# Nanobody design review: a RelE/StbE family toxin

The target is a bacterial type II toxin-antitoxin system mRNA interferase toxin of the RelE/StbE family.

Target sequence: MEIIWGSSFKKAYKKITKADPQLKNKIIKCLGLFANDPFHSSLNTHKLSGKLKDLWAFSVDNDCRVVFNFLDDGNVIMVDIGKHDEVY

Starting nanobody, numbered sequentially along the chain: QVQLVESGGGSVQAGGSLRLSCAASGSIGSFEAMGWYRQAPGKQRELVAAILSNGIPFYADFVKGRFTISRDNAKNTVYLQMNSLKPEDTAVYYCKAIRSDPKNPGGYYTYWGQGTQVTVSS

Predicted starting complex, target first:
């Protein structure tokens, strides 16, 4: 499984890790877990509802989530990252 | 309320085949994903294969085309066809399902089965 970084995710990642440098290590650790098992229990992977109903999310910590989608080839694309209230 | 019951485990010689089944008490179409995990003694539980509600499968790298995950909505069952089994495949195999919590947007439920033993002898 390859993790593709979308352009919006790259921008959001730079912004959030500049504002909170301690989060960078947590994100990298979670991406490692995700690459081995996107449904690892610590990630709380789930499908989104409402405006984002075709997308998925996993948690970096209690406040930070990554928005992503599964591709038809079994790879994933990261779409956005932010604090819980910012990404829905 | 949701129950997952695995079956189809057993003992086989290396090179053999087994088919695991995971029967759910509710419609499997209501789960966003279902899958198989395994745990050998002294090791952490690891993903083997998963299948999304839209039918997209995922496989761990060690599977290398030997296993196939599938689902049968009419029977509320997810299958793992295991071919070309190796001694290192010896483990307890667990079924897992994930469902969104309809009362809490962003919430989720995880369900596990009790496990079924697979033993592959050389």
């Amino acid at each position: 499984m390859e993790i593709i970084w979308g352009s919006s995710f790259k921008k959001a990642y730079k912004k959030i890790t500049k504002a909170d440098p301690q989060l960078k290590n947590k994100i990298i650790k979670c991406l490692g877990l995700f690459a081995n098992d996107p449904f690892h229990s610590s990630l709380n992977t789930h499908k989104l509802s409402g405006k984002l109903k075709d997308l998925w999310a996993f948690s970096v910590d209690n406040d930070c989530r990554v928005v992503f989608n599964f591709l038809d080839d079994g790879n994933v694309i990261m779409v956005d990252i932010g604090k819980h209230d910012e990404v829905y | 309320q949701v129950q997952l019951v695995e079956s189809g485990g057993g003992s086989v010689q290396a090179g053999g085949s087994l088919r695991l089944s995971c029967a759910a008490s509710g419609s499997i179409g209501s789960f966003e994903a279902m899958g198989w995990y395994r745990q050998a003694p002294g090791k952490q539980r690891e993903l083997v294969a998963a299948i999304l509600s839209n039918g997209i499968p995922f496989y761990a790298d060690f599977v290398k085309g030997r296993f196939t995950i599938s689902r049968d909505n009419a029977k509320n069952t997810v299958y793992l066809q295991m071919n070309s089994l190796k001694p290192e495949d010896t483990a307890v195999y667990y079924c897992k399902a994930i469902r969104s919590d309809p009362k809490n947007p962003g919430g989720y439920y995880t369900y596990w089965g009790q496990g079924t033993q697979v033993t592959v002898s050389s």

All structures and binding effects here come from computation, and none has been observed experimentally.

## CDR3 beside target H46

The predicted change in binding for Y108T is an increase. The starting nanobody has no reliable pose, whereas this variant settles with its CDR3 residue T108 against target H46. A smaller side chain may let the loop approach the target, though there are no earlier contacts to compare. This becomes the running best.

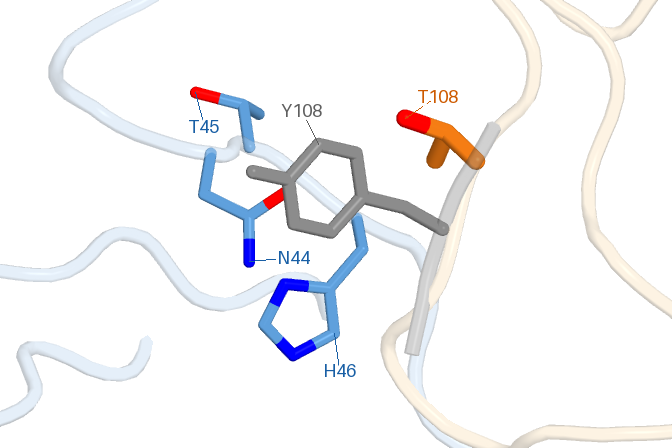
Y108T near target N44, T45 and H46, with the old side chain in gray, the new one in orange and target residues in blue. These views use one predicted model apiece and draw its polar contacts as dashes; the text goes by what most predictions agree on, which may be fewer bonds.

Together, L52Y and G106M sharply compromise predicted affinity. In the running best, L52 in CDR2 lies against target F39 and F70, while the backbone of G106 in CDR3 hydrogen-bonds to target H46. The variant has no dependable pose. Either larger side chain could crowd the interface, and neither is kept.

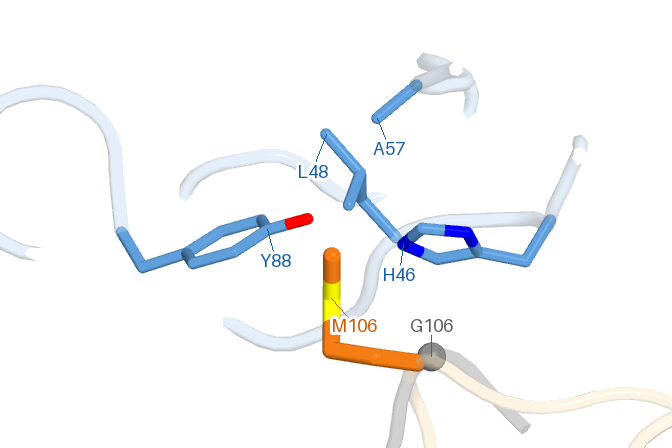
G106M, with the variant laid onto the earlier design's pose, near target H46, L48, A57 and Y88.

Taken as a pair, A33L and G106M appear to disfavor binding in the model. A33 in CDR1 rests on target F39, where leucine may not fit, and the pose again becomes uncertain. G106M is common to both setbacks but is never tried alone, so its share is unknown.

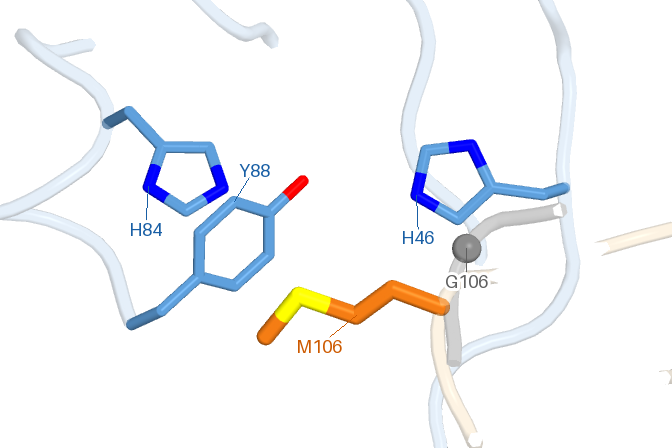
G106M near target H46, H84 and Y88.

## CDR2 and the target's aromatic patch

With L52Y and F58W included, the binder is expected to underperform the running best. Both mutations enlarge CDR2 residues that already meet target F70, with F58 also reaching target M1 and G74. No clear pose remains, which may mean that this patch has little room for added bulk.

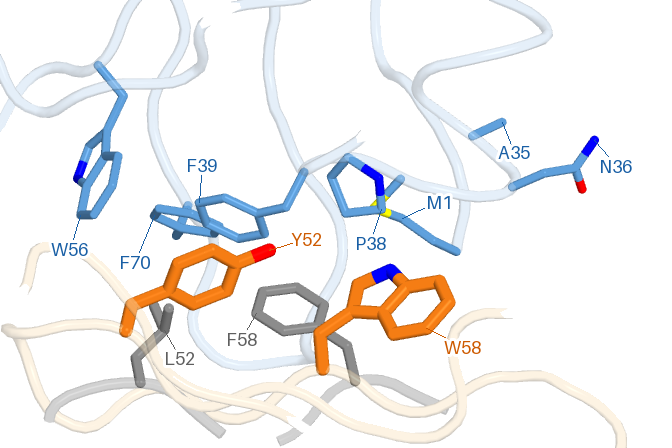
F58W and L52Y near target M1, P38, F39, W56 and F70.

For L52T, the computed change in binding is an increase. Threonine keeps the contact with target F70 and exchanges target F39 for W56. Elsewhere, binder I56 gains contact with target F70, binder F58 with target P38, and binder T108 with target N44. The shorter, branched side chain seems to let the nanobody seat more fully. L52T is carried forward.

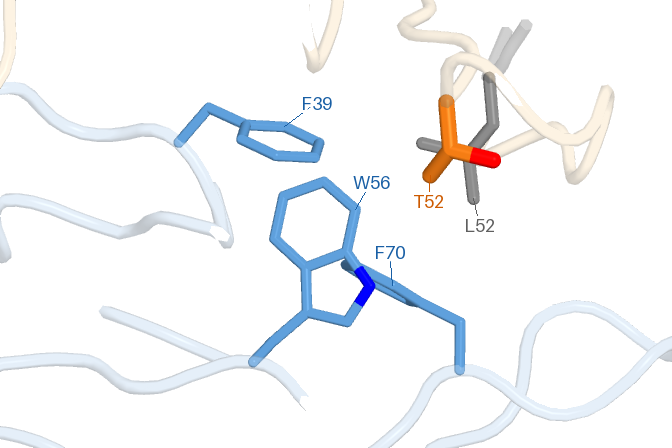
L52T near target F39, W56 and F70.

F58M with K96Y greatly weakens modelled affinity. Binder position 58 moves from target M1 and P38 to F39 and F70. In CDR3, Y96 retains the lysine's hydrogen bond to the target F39 backbone and adds packing on that residue. Binder G106 and T108 gain hydrogen bonds to target N44, although T108 stops packing there. These contacts do not explain so large a loss, and both mutations are dropped.

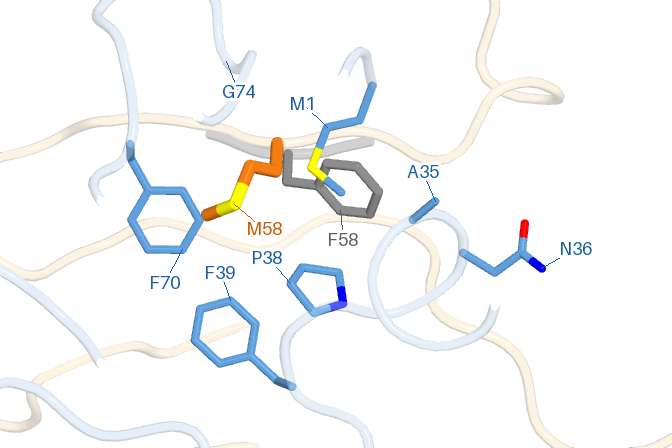
F58M near target M1, P38, F39, F70 and G74.

## The loops around target K47 and R65

In combination, the CDR3 mutations S100D and P105R appear to work against predicted binding. S100 only grazes target H46 and K47, whereas D100 hydrogen-bonds to the K47 backbone. R105 lies on target Y88 as the proline does, but binder T108 loses its packing on target N44. Removing proline may loosen the loop, though the two effects cannot be separated. The running best stands.

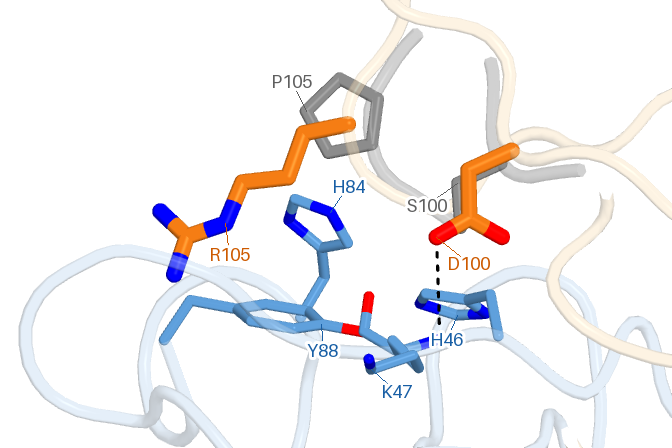
S100D and P105R near target H46, K47, H84 and Y88.

Carrying G106D and T110E, the binder is predicted to outbind the running best. G106 merely brushes the target, while D106 forms a salt bridge with target R65 and both hydrogen-bonds to and packs against target H84. Position 110, previously without a steady partner, now hydrogen-bonds to target S41, and binder T108 gains a hydrogen bond to target N44. The added polar contacts plausibly anchor CDR3, and both mutations are kept.

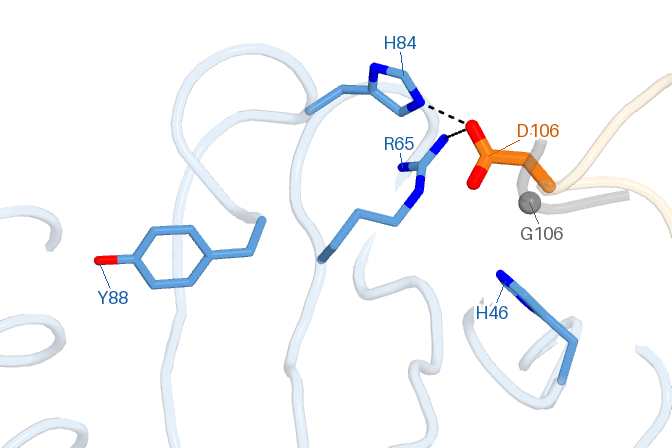
G106D near target H46, R65, H84 and Y88.

The predicted effect of E32Q, S53D and T108V together is an increase in binding. In CDR1, Q32 keeps the glutamate's packing on target K47 and W56 and adds a hydrogen bond to the K47 backbone, which an amide can donate and a carboxylate cannot. In CDR2, D53 turns a glancing contact with target K47 into packing and a salt bridge. V108 gives up the hydrogen bond to target N44 but packs on both N44 and H46. All three enter the running best, with their individual contributions unresolved.

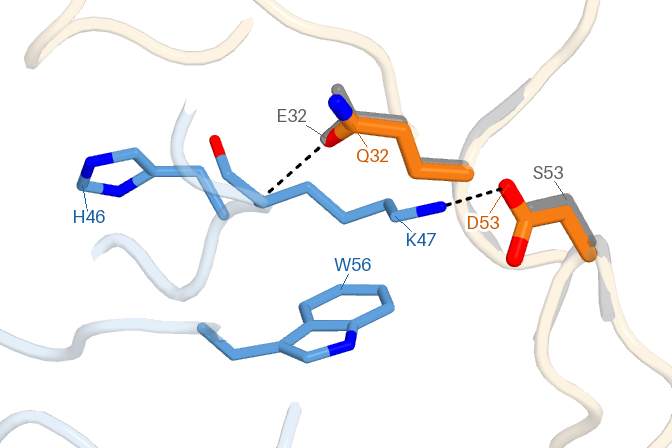
E32Q and S53D near target H46, K47 and W56.

D53E combined with K96L severely compromises computed affinity. E53 preserves the salt bridge to target K47 but not the packing. L96 cannot supply the lysine's side-chain hydrogen bond to the target F39 backbone and has no stable contact left. That lost bond is a plausible cause, and the pair is not adopted.

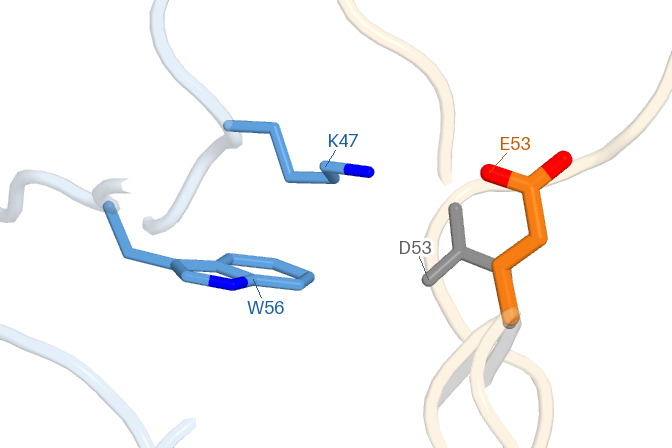
D53E near target K47 and W56.

## Side-chain fit at target F39, W56 and F70

Taken on its own, I98L appears binding-neutral in the model. Either isomer at this CDR3 position packs on target F39, suggesting that hydrophobic contact matters more here than branching. The running best retains I98.

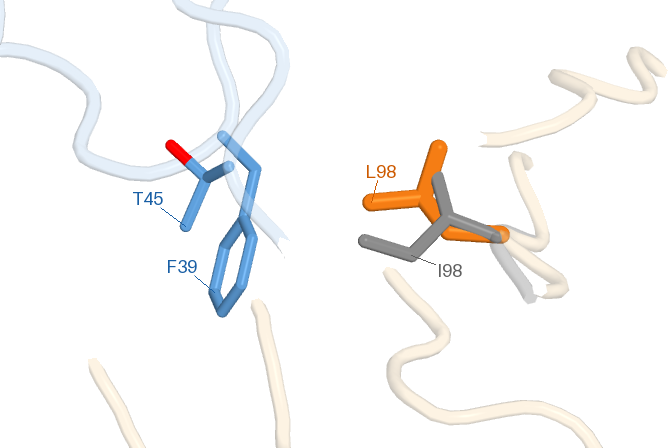
I98L near target F39 and T45.

As long as T52E is included, the binder is expected to trail the running best. Glutamate touches target W56 and F70 just as threonine does, so the contacts alone give no explanation. A likely cost is placing a charge against aromatic rings without a compensating partner. T52 stays.

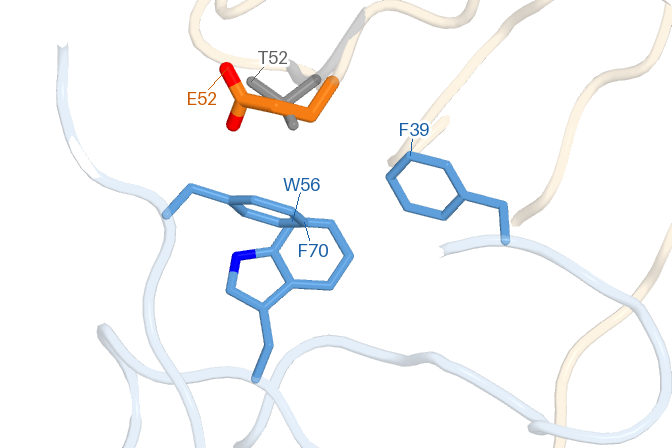
T52E near target F39, W56 and F70.

For D53E alone, the prediction is essentially no change in binding. The salt bridge to target K47 survives the longer side chain, and the lost packing seems to matter little. This points to K96L as the main liability in the earlier pair. The running best keeps D53.

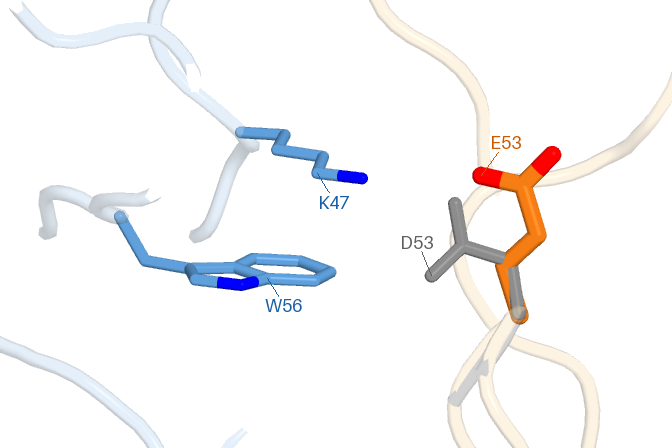
D53E near target K47 and W56.

F58I with G107Y boosts predicted affinity. Binder F58 spans target M1, P38, F39, F70 and G74, while I58 contacts only F70. In CDR3, neither glycine nor tyrosine at 107 has a steady target contact. The contacts do not account for the gain, which might reflect an easier CDR2 fit or a less flexible CDR3. Both mutations are carried forward.

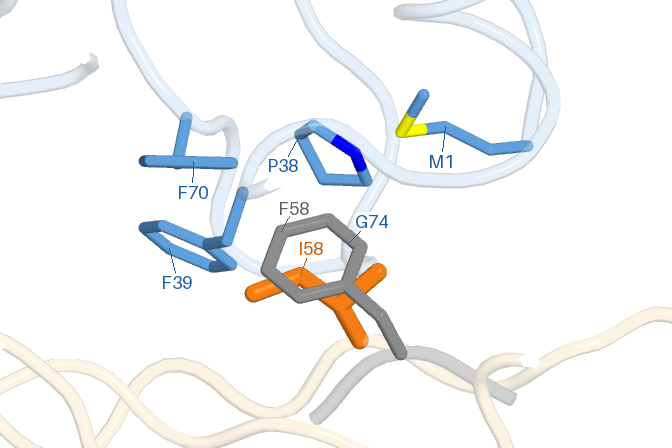
F58I near target M1, P38, F39, F70 and G74.

## Target R65 and the surface around F70

By itself, D106N appears neutral for computed binding. The aspartate's salt bridge to target R65 and hydrogen bonds to target H84 and Y88 give way to faint contacts with N44, H46 and R65. Binder I56 meanwhile picks up target L71. The charge at 106 therefore seems less important than its contacts suggest, although D106 remains in the running best.

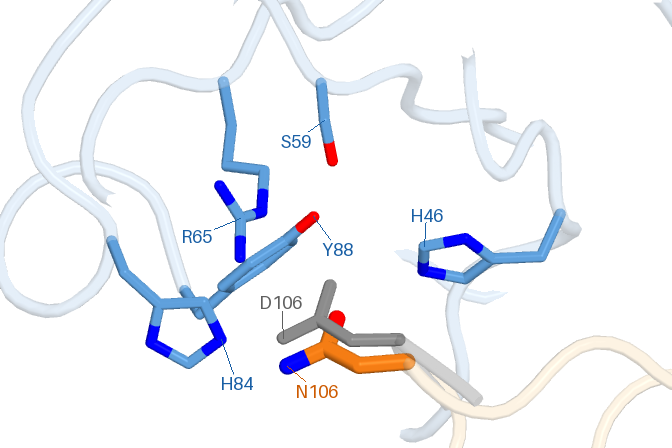
D106N near target H46, R65, H84 and Y88.

With T52R, P57L and D106Y, the binder is predicted to fall far behind the running best. The mutations put a long, charged residue where T52 meets target W56 and F70, remove a CDR2 proline that skims target G74, and replace the partner of target R65 with a ring. The variant cannot be placed reliably, and any of the three could be responsible.

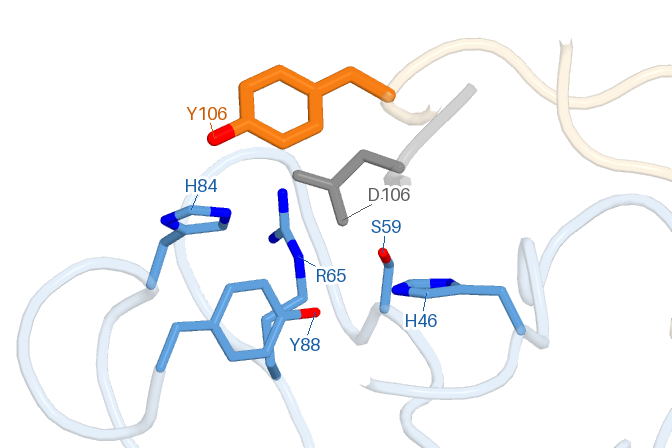
D106Y, with the variant laid onto the earlier design's pose, near target H46, R65, H84 and Y88.

The modelled change in binding for T52I is negligible. Isoleucine holds target W56 and F70 and adds F39, while binder I56 gains target D72. Threonine and isoleucine both branch at the beta carbon, so their shared shape may matter more than the hydroxyl. T52 is retained.

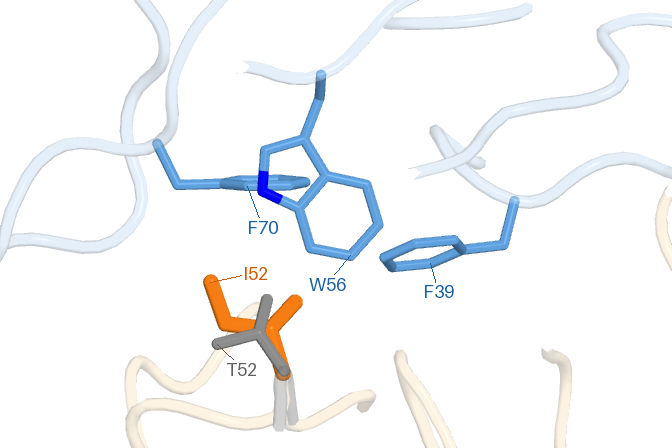
T52I near target F39, W56 and F70.

Together, I56Y, I58Y and I98M reduce predicted affinity. Binder Y56 stays on target F70, but Y58 leaves it for target M1. M98 has only marginal contact with target F39 and T45, and binder V108 loses target H46. Looser packing at several sites may explain the decline, and none of the three is kept.

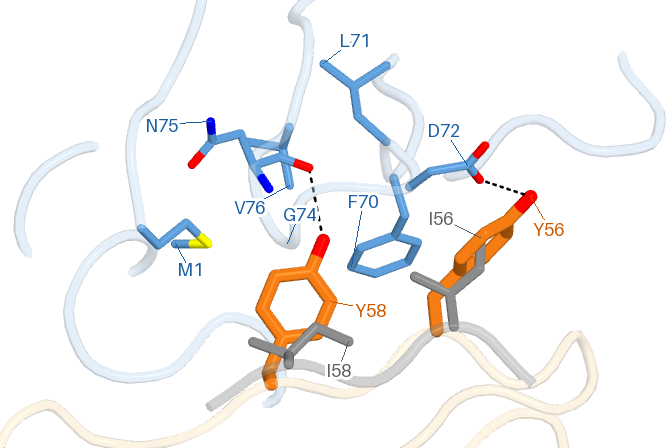
I58Y and I56Y near target M1, F70, L71, D72 and G74.

## The overall best design

The best design combines E32Q, L52T, S53D, F58I, G106D, G107Y, Y108V and T110E. It is predicted to bind far better than the starting nanobody, with a confidently modelled interface.

Final sequence: QVQLVESGGGSVQAGGSLRLSCAASGSIGSFQAMGWYRQAPGKQRELVAAITDNGIPIYADFVKGRFTISRDNAKNTVYLQMNSLKPEDTAVYYCKAIRSDPKNPDYVYEYWGQGTQVTVSS

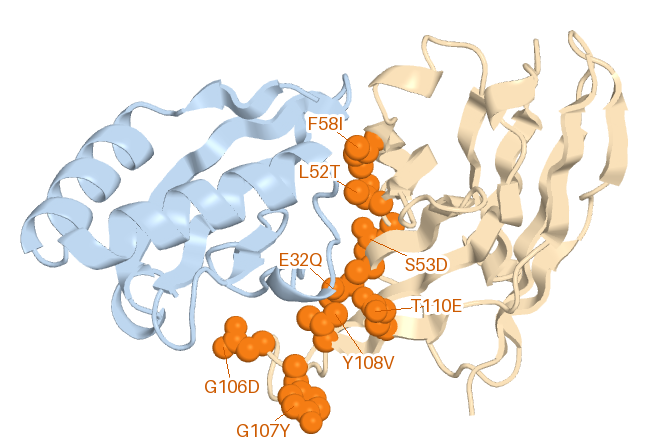
The whole final complex, with the target in pale blue, the binder in pale orange and side chains that differ from the start as orange spheres.

## What this target wants

The predictions favor small or aliphatic side chains over the target's aromatic patch. Binder A33, A50 and I98 cover target F39, with leucine also tolerated at 98. Binder I56 and I58 meet target F70, and position 52 suits threonine or isoleucine against target W56 and F70.

Around this patch, they favor keeping binder K96 for its hydrogen bond to the target F39 backbone, and meeting target K47 with Q32 and either acidic residue at 53. In CDR3, binder P105 and V108 engage target H46, E110 reaches target S41, and aspartate or asparagine serves at 106 near target R65. The framework also contributes, with binder Y37 and L47 on target D37 and binder D61 bonded to the target M1 backbone.

The predictions argue against glutamate at binder position 52 and against replacing K96. Long or aromatic replacements at binder positions 52, 56, 58 and 106 also warrant caution, although apart from T52E that evidence comes from combined mutations.